User: How can a nanobody grip a surface crowded with lysines and arginines while also covering the greasy leucines and phenylalanines among them? The site is on Arabidopsis thaliana Protein LURP-one-related 7.

Target: MADSETPYHPDPEDLRRIPVDLFASKKLPGLSSGDLGFADSSEHLVFILRKSSSSLKSLLDSSGVPLFSISRLHNGVWELHKGDVEKRKDLVLTVKRTSKRFSKTESEVSFAGESSENLVIKGVPFQKSCTIYSQDSIVAQTSLMYKLRQIYVGRSKFRLTIFPGSIDHSLVVAMVAIFLQG

Starting nanobody: ELQLVESGGGLVQAGGSLTVSCAASGFTFDDYAMGWSRQAPGKERELVAGITSGGSTYYADTVKGRFTISRDNAKNTLYLQMNSLKPEDTAMYYCAADYLFGEWTDFDYWGQGTQVTVSG

Co-folded model of the target and the binder:
């Protein structure tokens, strides 16, 4: 059986891209107890969400290198900082809940610096329902991998679909992780 | 070791109110999504209400508007305030906890339950 020797290589000048799916699961090879893994369709880890000993959490790459730290402030605002939980660097973004009606929640993502464009996240956090909007475009969306009478749900908790765009996938995952906890 | 102990169940008349509580120990309570599920005799367990670590809530349609879930992180306690109770609310009520995110019906940890009986 031939290995994948014809990898997908999008033409840079064509810029055609397809959505990327990541599958969130607590049960993947290489995950420590208490971690949440985000894997590709072949179950290869791409990101790891890890709890620290406080209310802080780390988003790590597949090699375990810290990308971001996630913290919740007393006023309910969430902060994302670059780097390790113990030596946090610059603030990257904040997430603040702007609306709650019954189970439905809306939050606003504000990027640090001089960016004028905020993102909006809408959904039902407890049910892993989350859609990230940039103005009128969808950046990313979760799908609940729920077992129905005729359908089975594996150990994945949800699927995250990231649509083509300019936002780094690690930032999308961080925003989802924040929203689903808040 | 993580422990969840429910209390406050009992017999109540239809239309009445009752609060059940869940005392949690052995873990950092603030970091867990918490939920209440119930199981009536001969029926499958169903999720009644949930609350994330950040305080966002969820209610099943059958209890929406009548039940209120809340958490007191200083006391490591989860609550379910049940108003306008009906005989069909009769069930064993279970406290549940899940690290990071709550599962639909597959929480990591469960309590032993407290019985709520609503007489008509």
């Amino acid at each position: 059986m031939a290995d994948s020797e014809t990898p997908y290589h999008p033409d840079p000048e064509d810029l055609r891209r397809i959505p990327v799916d990541l599958f969130a699961s607590k049960k993947l090879p290489g995950l420590s107890s208490g971690d949440l893994g985000f894997a590709d369709s072949s179950e290869h880890l791409v990101f790891i969400l890890r709890k620290s000993s406080s209310s802080l959490k780390s988003l790590l790459d597949s090699s375990g290198v810290p990308l971001f730290s996630i913290s919740r402030l007393h006023n309910g605002v969430w902060e994302l900082h670059k780097g390790d939980v113990e030596k946090r660097k610059d603030l990257v973004l904040t997430v603040k809940r702007t609306s709650k009606r019954f189970s439905k929640t809306e939050s606003e993502v504000s990027f640090a610096g001089e960016s004028s464009e905020n993102l909006v996240i809408k959904g039902v956090p407890f049910q892993k329902s989350c859609t990230i909007y940039s103005q009128d475009s969808i950046v990313a969306q979760t799908s609940l991998m729920y077992k129905l009478r005729q359908i089975y749900v594996g150990r994945s908790k949800f699927r995250l679909t990231i649509f083509p765009g300019s936002i780094d996938h690690s930032l999308v995952v961080a925003m989802v992780a924040i929203f689903l906890q808040g | 070791e993580l422990q969840l102990v429910e209390s406050g169940g009992g017999l109540v008349q239809a239309g009445g109110s009752l609060t059940v509580s869940c005392a949690a120990s052995g873990f950092t309570f603030d970091d867990y999504a918490m939920g209440w599920s119930r199981q009536a005799p001969g029926k499958e367990r169903e999720l009644v209400a949930g609350i994330t670590s950040g305080g966002s809530t969820y209610y099943a349609d059958t209890v929406k508007g009548r039940f209120t879930i809340s958490r007191d992180n200083a006391k490591n306690t989860l609550y379910l305030q049940m108003n306008s109770l009906k005989p069909e609310d009769t069930a064993m009520y279970y406290c549940a906890a899940d690290y990071l995110f709550g599962e639909w019906t597959d929480f990591d940890y469960w309590g032993q339950g407290t019985q709520v009986t609503v007489s008509g």

Advisor: Acids can pair with those charges, and nonpolar side chains can bury the greasy patches. The structures and binding effects here, however believable, are computed rather than measured. Numbering runs sequentially along each chain, without an antibody scheme.

User: What does T28Q+Y58H+E103D do?

Advisor: Binder Y58 lies against target F126 and Q127, while T28 and E103 only graze the target. The design is predicted to bind worse. H58 keeps both partners and D103 pairs with target K157, but binder D31 and T57 lose contacts. No single swap can be blamed.

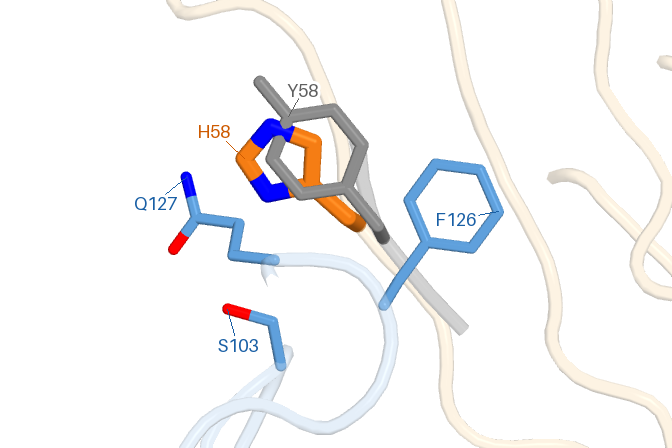
Y58H near target F126 and Q127, with the old side chain gray, the new one orange and target residues blue. Throughout, dashed lines are the polar contacts of just the one model drawn; some don't hold up in repeat predictions, and the text doesn't count them.

User: And S53E+F101V+G102D?

Advisor: S53 hydrogen-bonds to target R72 and Q181, F101 nestles against target L36, L180 and Q181, and G102's backbone bonds to target K128. The combination is computed to be unfavorable. The new acids pair with target K51 and K26, but V101 reaches neither leucine, which may outweigh those gains.

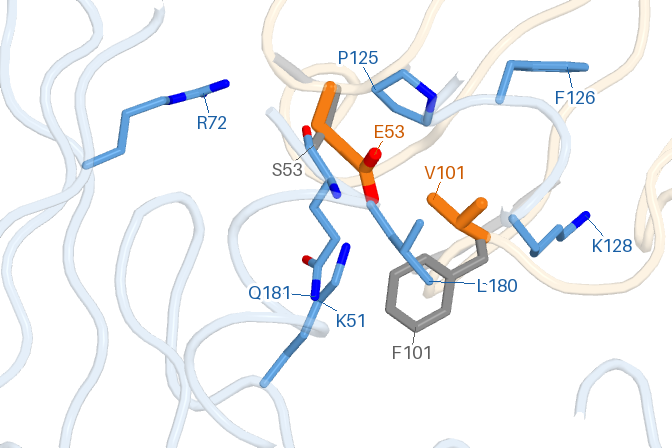
F101V and S53E among target K51, R72, L180 and Q181.

User: What about Y99E+T105S?

Advisor: In CDR3, Y99 touches target K26, G34 and K51; T105 has no stable partner. Predicted binding is worse, so the start remains the baseline. E99 forms a salt bridge with target K51, perhaps too little to repay losing the other two partners.

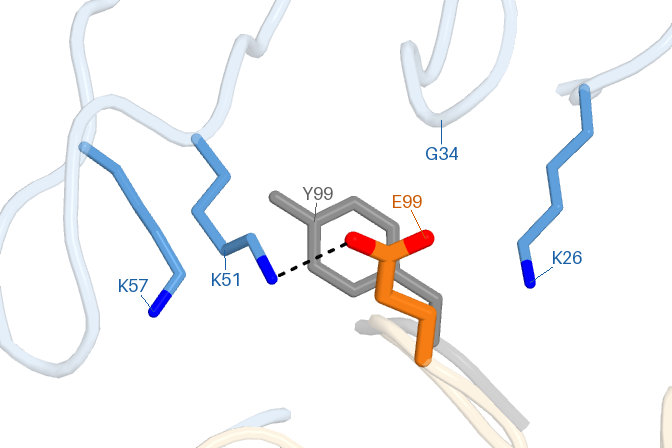
Y99E beside target K26, G34 and K51.

User: How does Y99L+L100W+W104L+T105S fare?

Advisor: Alongside those same two positions, L100 rests on target L49 and K57, and W104 on target Q127. This design is predicted to bind better and becomes the baseline. W100 keeps leucine's partners, adds target K26, L36, R50 and Q181, and hydrogen-bonds to the target's G34 backbone. The broad indole plausibly fills space leucine leaves open, though the four swaps share the credit.

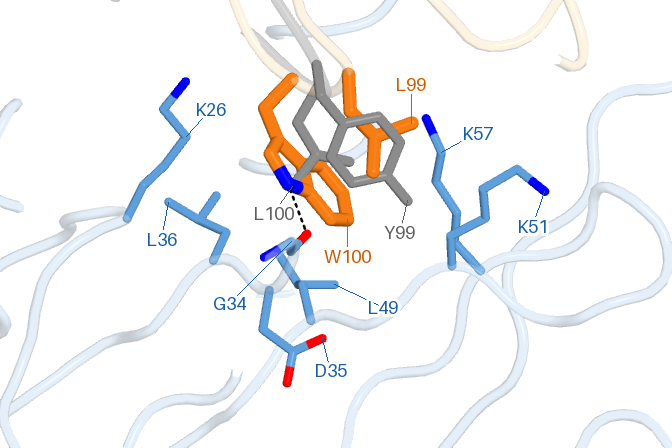
L100W and Y99L amid target G34, L36, L49 and K51.

User: What happens with D106Q?

Advisor: D106 pairs with target K128 and also contacts target K26 and K157. The swap is computed to be neutral and is not kept. Q106 gives up the salt bridge but hydrogen-bonds to target K157, apparently an even trade.

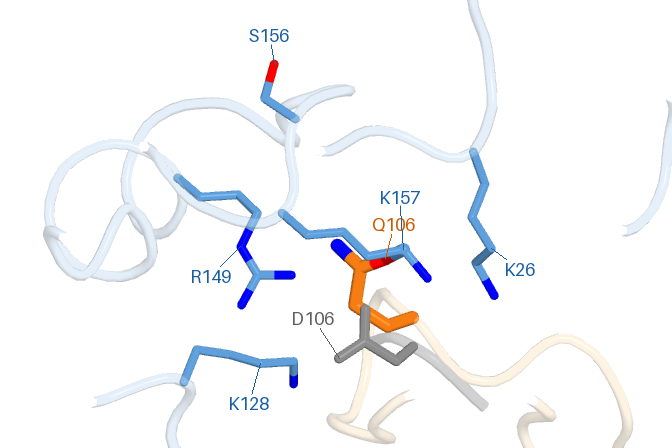
D106Q near target K26, K128 and K157.

User: And L99Q+W100Y+L104W?

Advisor: L99 leans on target K51, W100 covers the patch around target L36 and L49, and L104 lacks a lasting contact. Predicted binding is about unchanged, and the baseline stays. Y100 covers much of that patch and hydrogen-bonds to the target backbone at G34 and L49, suggesting another aromatic donor can serve here.

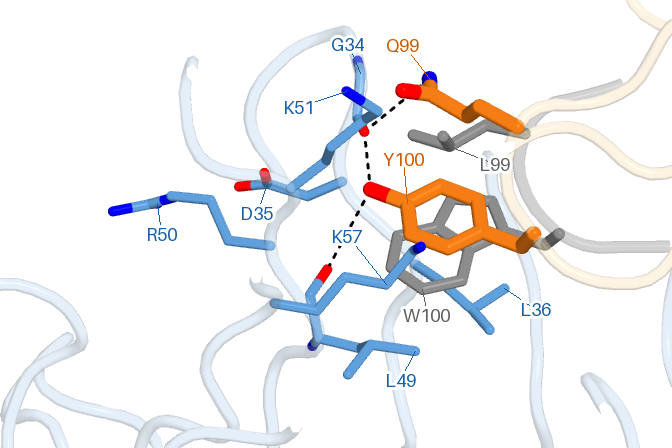
W100Y and L99Q with target G34, L36 and L49.

User: What of L99Q+E103Y+S105W?

Advisor: L99 touches target K51, E103 pairs with target K128, and S105 brushes target K157. The computed result is level, so none is kept. Y103 spreads over target K26, K128, S156 and F158, and W105 reaches target L144. Added packing may just offset the lost charge pair.

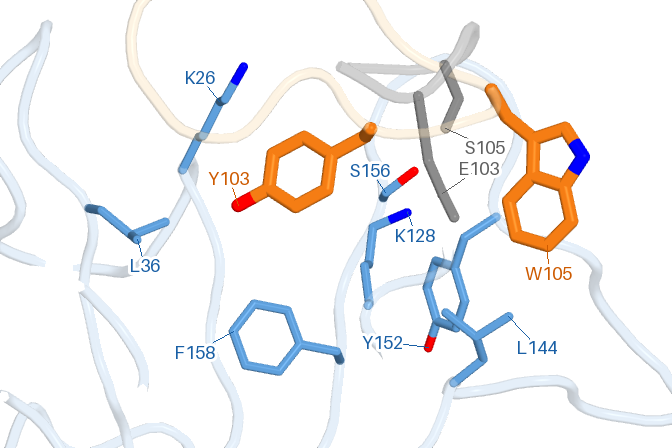
E103Y and S105W near target K128, L144 and F158.

User: What does S53E do alone?

Advisor: Binder S53, in CDR2, hydrogen-bonds to target R72. This swap is computed to be favorable and joins the baseline. E53 forms salt bridges with target K57 and R72, lies against target W78 and bonds to the target's Q181 backbone. An acid seems to suit this basic corner, hinting that the earlier loss with S53E comes from its companion swaps.

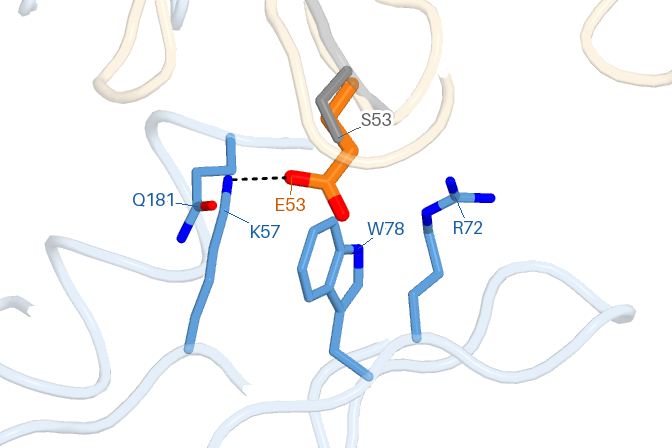
S53E among target K57, R72, W78 and Q181.

User: How about G55W+F107Y?

Advisor: G55 skims target R97, K100 and G182, and F107 sits against target F126. The pair is predicted to bind far worse. W55 makes only a backbone hydrogen bond to target K100, and Y107 nearly leaves target F126. The loop may need glycine's flexibility, or the lost ring packing may matter.

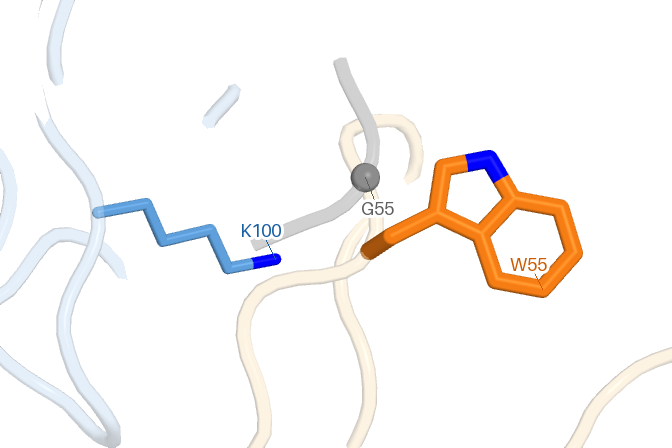
G55W beside target K100.

User: And L99Q+W100Y+L104W with E53 in place?

Advisor: L99 now contacts target K51 and K57, W100 holds its patch, and L104 grazes target F126 through K128. Here the trio is computed to be unfavorable. Y100 bonds as before, but binder E53 loses its bridge to target K57, and binder D31 its bridge to target K51. The swaps' effect seems to depend on the surrounding charge pairs.

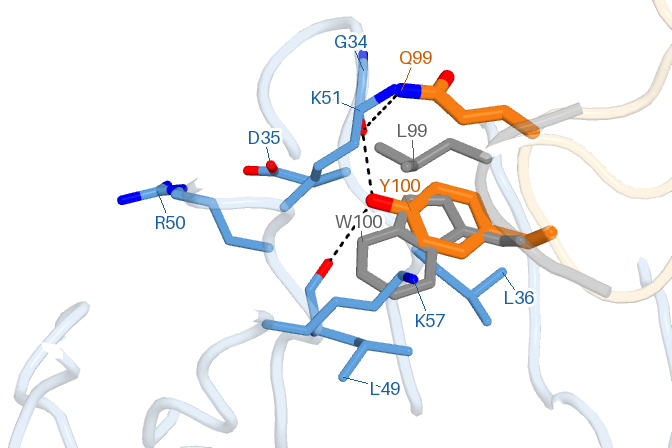
W100Y and L99Q near target L49, K51 and K57.

User: What does E53Y give?

Advisor: E53 bridges target K57 and R72. The tyrosine version is predicted to bind worse, so glutamate stays. Y53 still touches target R72, W78 and Q181 but cannot form salt bridges, suggesting charge matters more than bulk here.

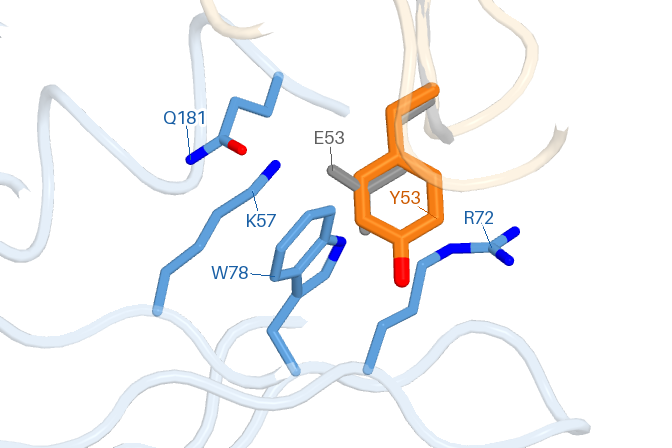
E53Y with target K57, R72 and W78.

User: And D30S+L99E?

Advisor: In CDR1, D30's backbone bonds to target R72, while L99 lies along target K51 and K57. The design is predicted to bind slightly better and becomes the baseline. S30 has no regular partner, and E99 bonds to target K51 only through its backbone. Nearby salt bridges rearrange, but the contacts do not clearly explain the gain.

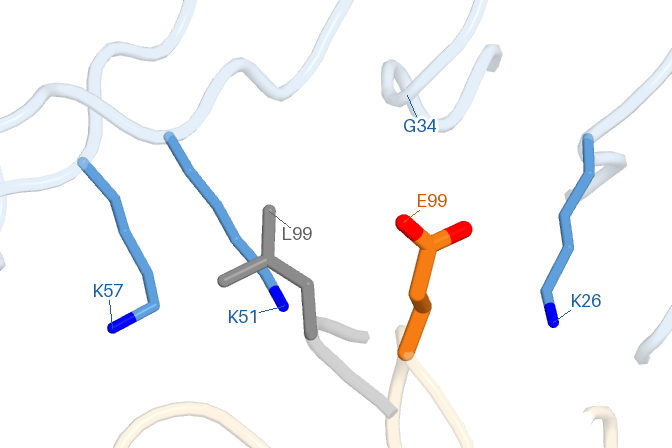
L99E near target K51 and K57.

User: What about E103T+L104W?

Advisor: E103 pairs with target K128, and L104 now meets target Y146. These swaps are computed to be unfavorable and are dropped. T103 offers a hydrogen bond in place of the salt bridge, and W104 merely brushes target Q127. Either loss could be responsible.

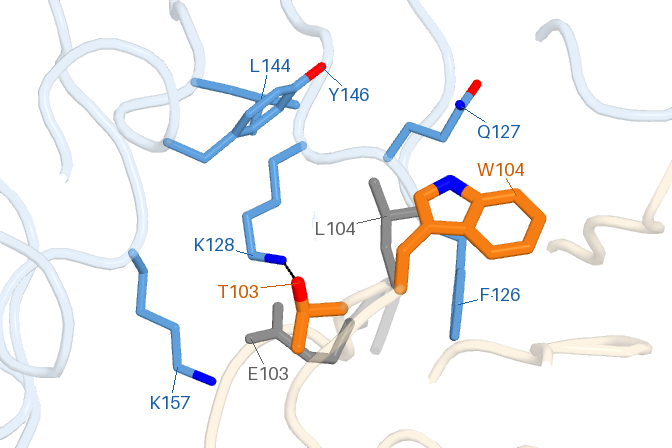
E103T and L104W by target Q127, K128 and Y146.

User: How does G54Q+D98E+E99R do?

Advisor: G54 shares a backbone hydrogen bond with target Q181, D98 pairs with target K26, and E99 bonds to target K51. Predicted binding is far worse. Yet Q54 adds contacts including target R72 and W78, and E98 also reaches target K128. Binder T52 and E53 lose their bonds to target Q181, so glutamine may distort CDR2; R99 also puts positive charge against target K51.

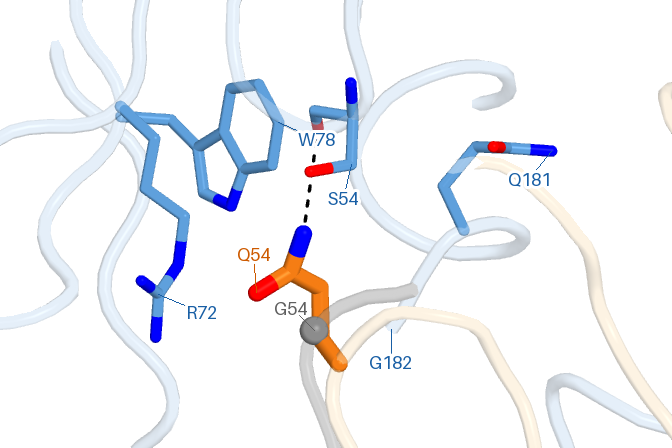
G54Q among target R72, W78, Q181 and G182.

User: Which design comes out best overall?

Advisor: The one carrying D30S+S53E+Y99E+L100W+W104L+T105S. It is predicted to bind far better than the start, with a confidently modelled interface.

Final nanobody: ELQLVESGGGLVQAGGSLTVSCAASGFTFSDYAMGWSRQAPGKERELVAGITEGGSTYYADTVKGRFTISRDNAKNTLYLQMNSLKPEDTAMYYCAADEWFGELSDFDYWGQGTQVTVSG

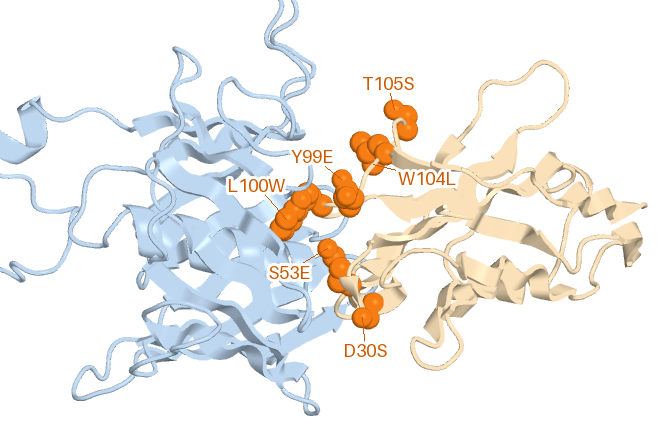
The final complex, with the target pale blue, the binder pale orange and side chains that differ from the start as orange spheres.

User: What does this target want from a binder?

Advisor: The predictions favor an aromatic core edged with acids. Binder W100 covers target L36 and L49 and donates a hydrogen bond, while binder F101 meets target L36, F158, A177 and L180. Binder Y58 and F107 contact target F126, and binder L104 reaches target Y146.

Around that core, binder D31 pairs with target K57, binder D98 and D108 with target K26, and binder E103 with target K128. Glutamate at binder position 53 has the clearest single-swap support, although its salt bridges are absent from the final model.

The predictions also favor keeping binder G54 and G55, and avoiding valine at 101, arginine at 99 and threonine at 103. Those cautions are less certain, because each comes from a design with several swaps.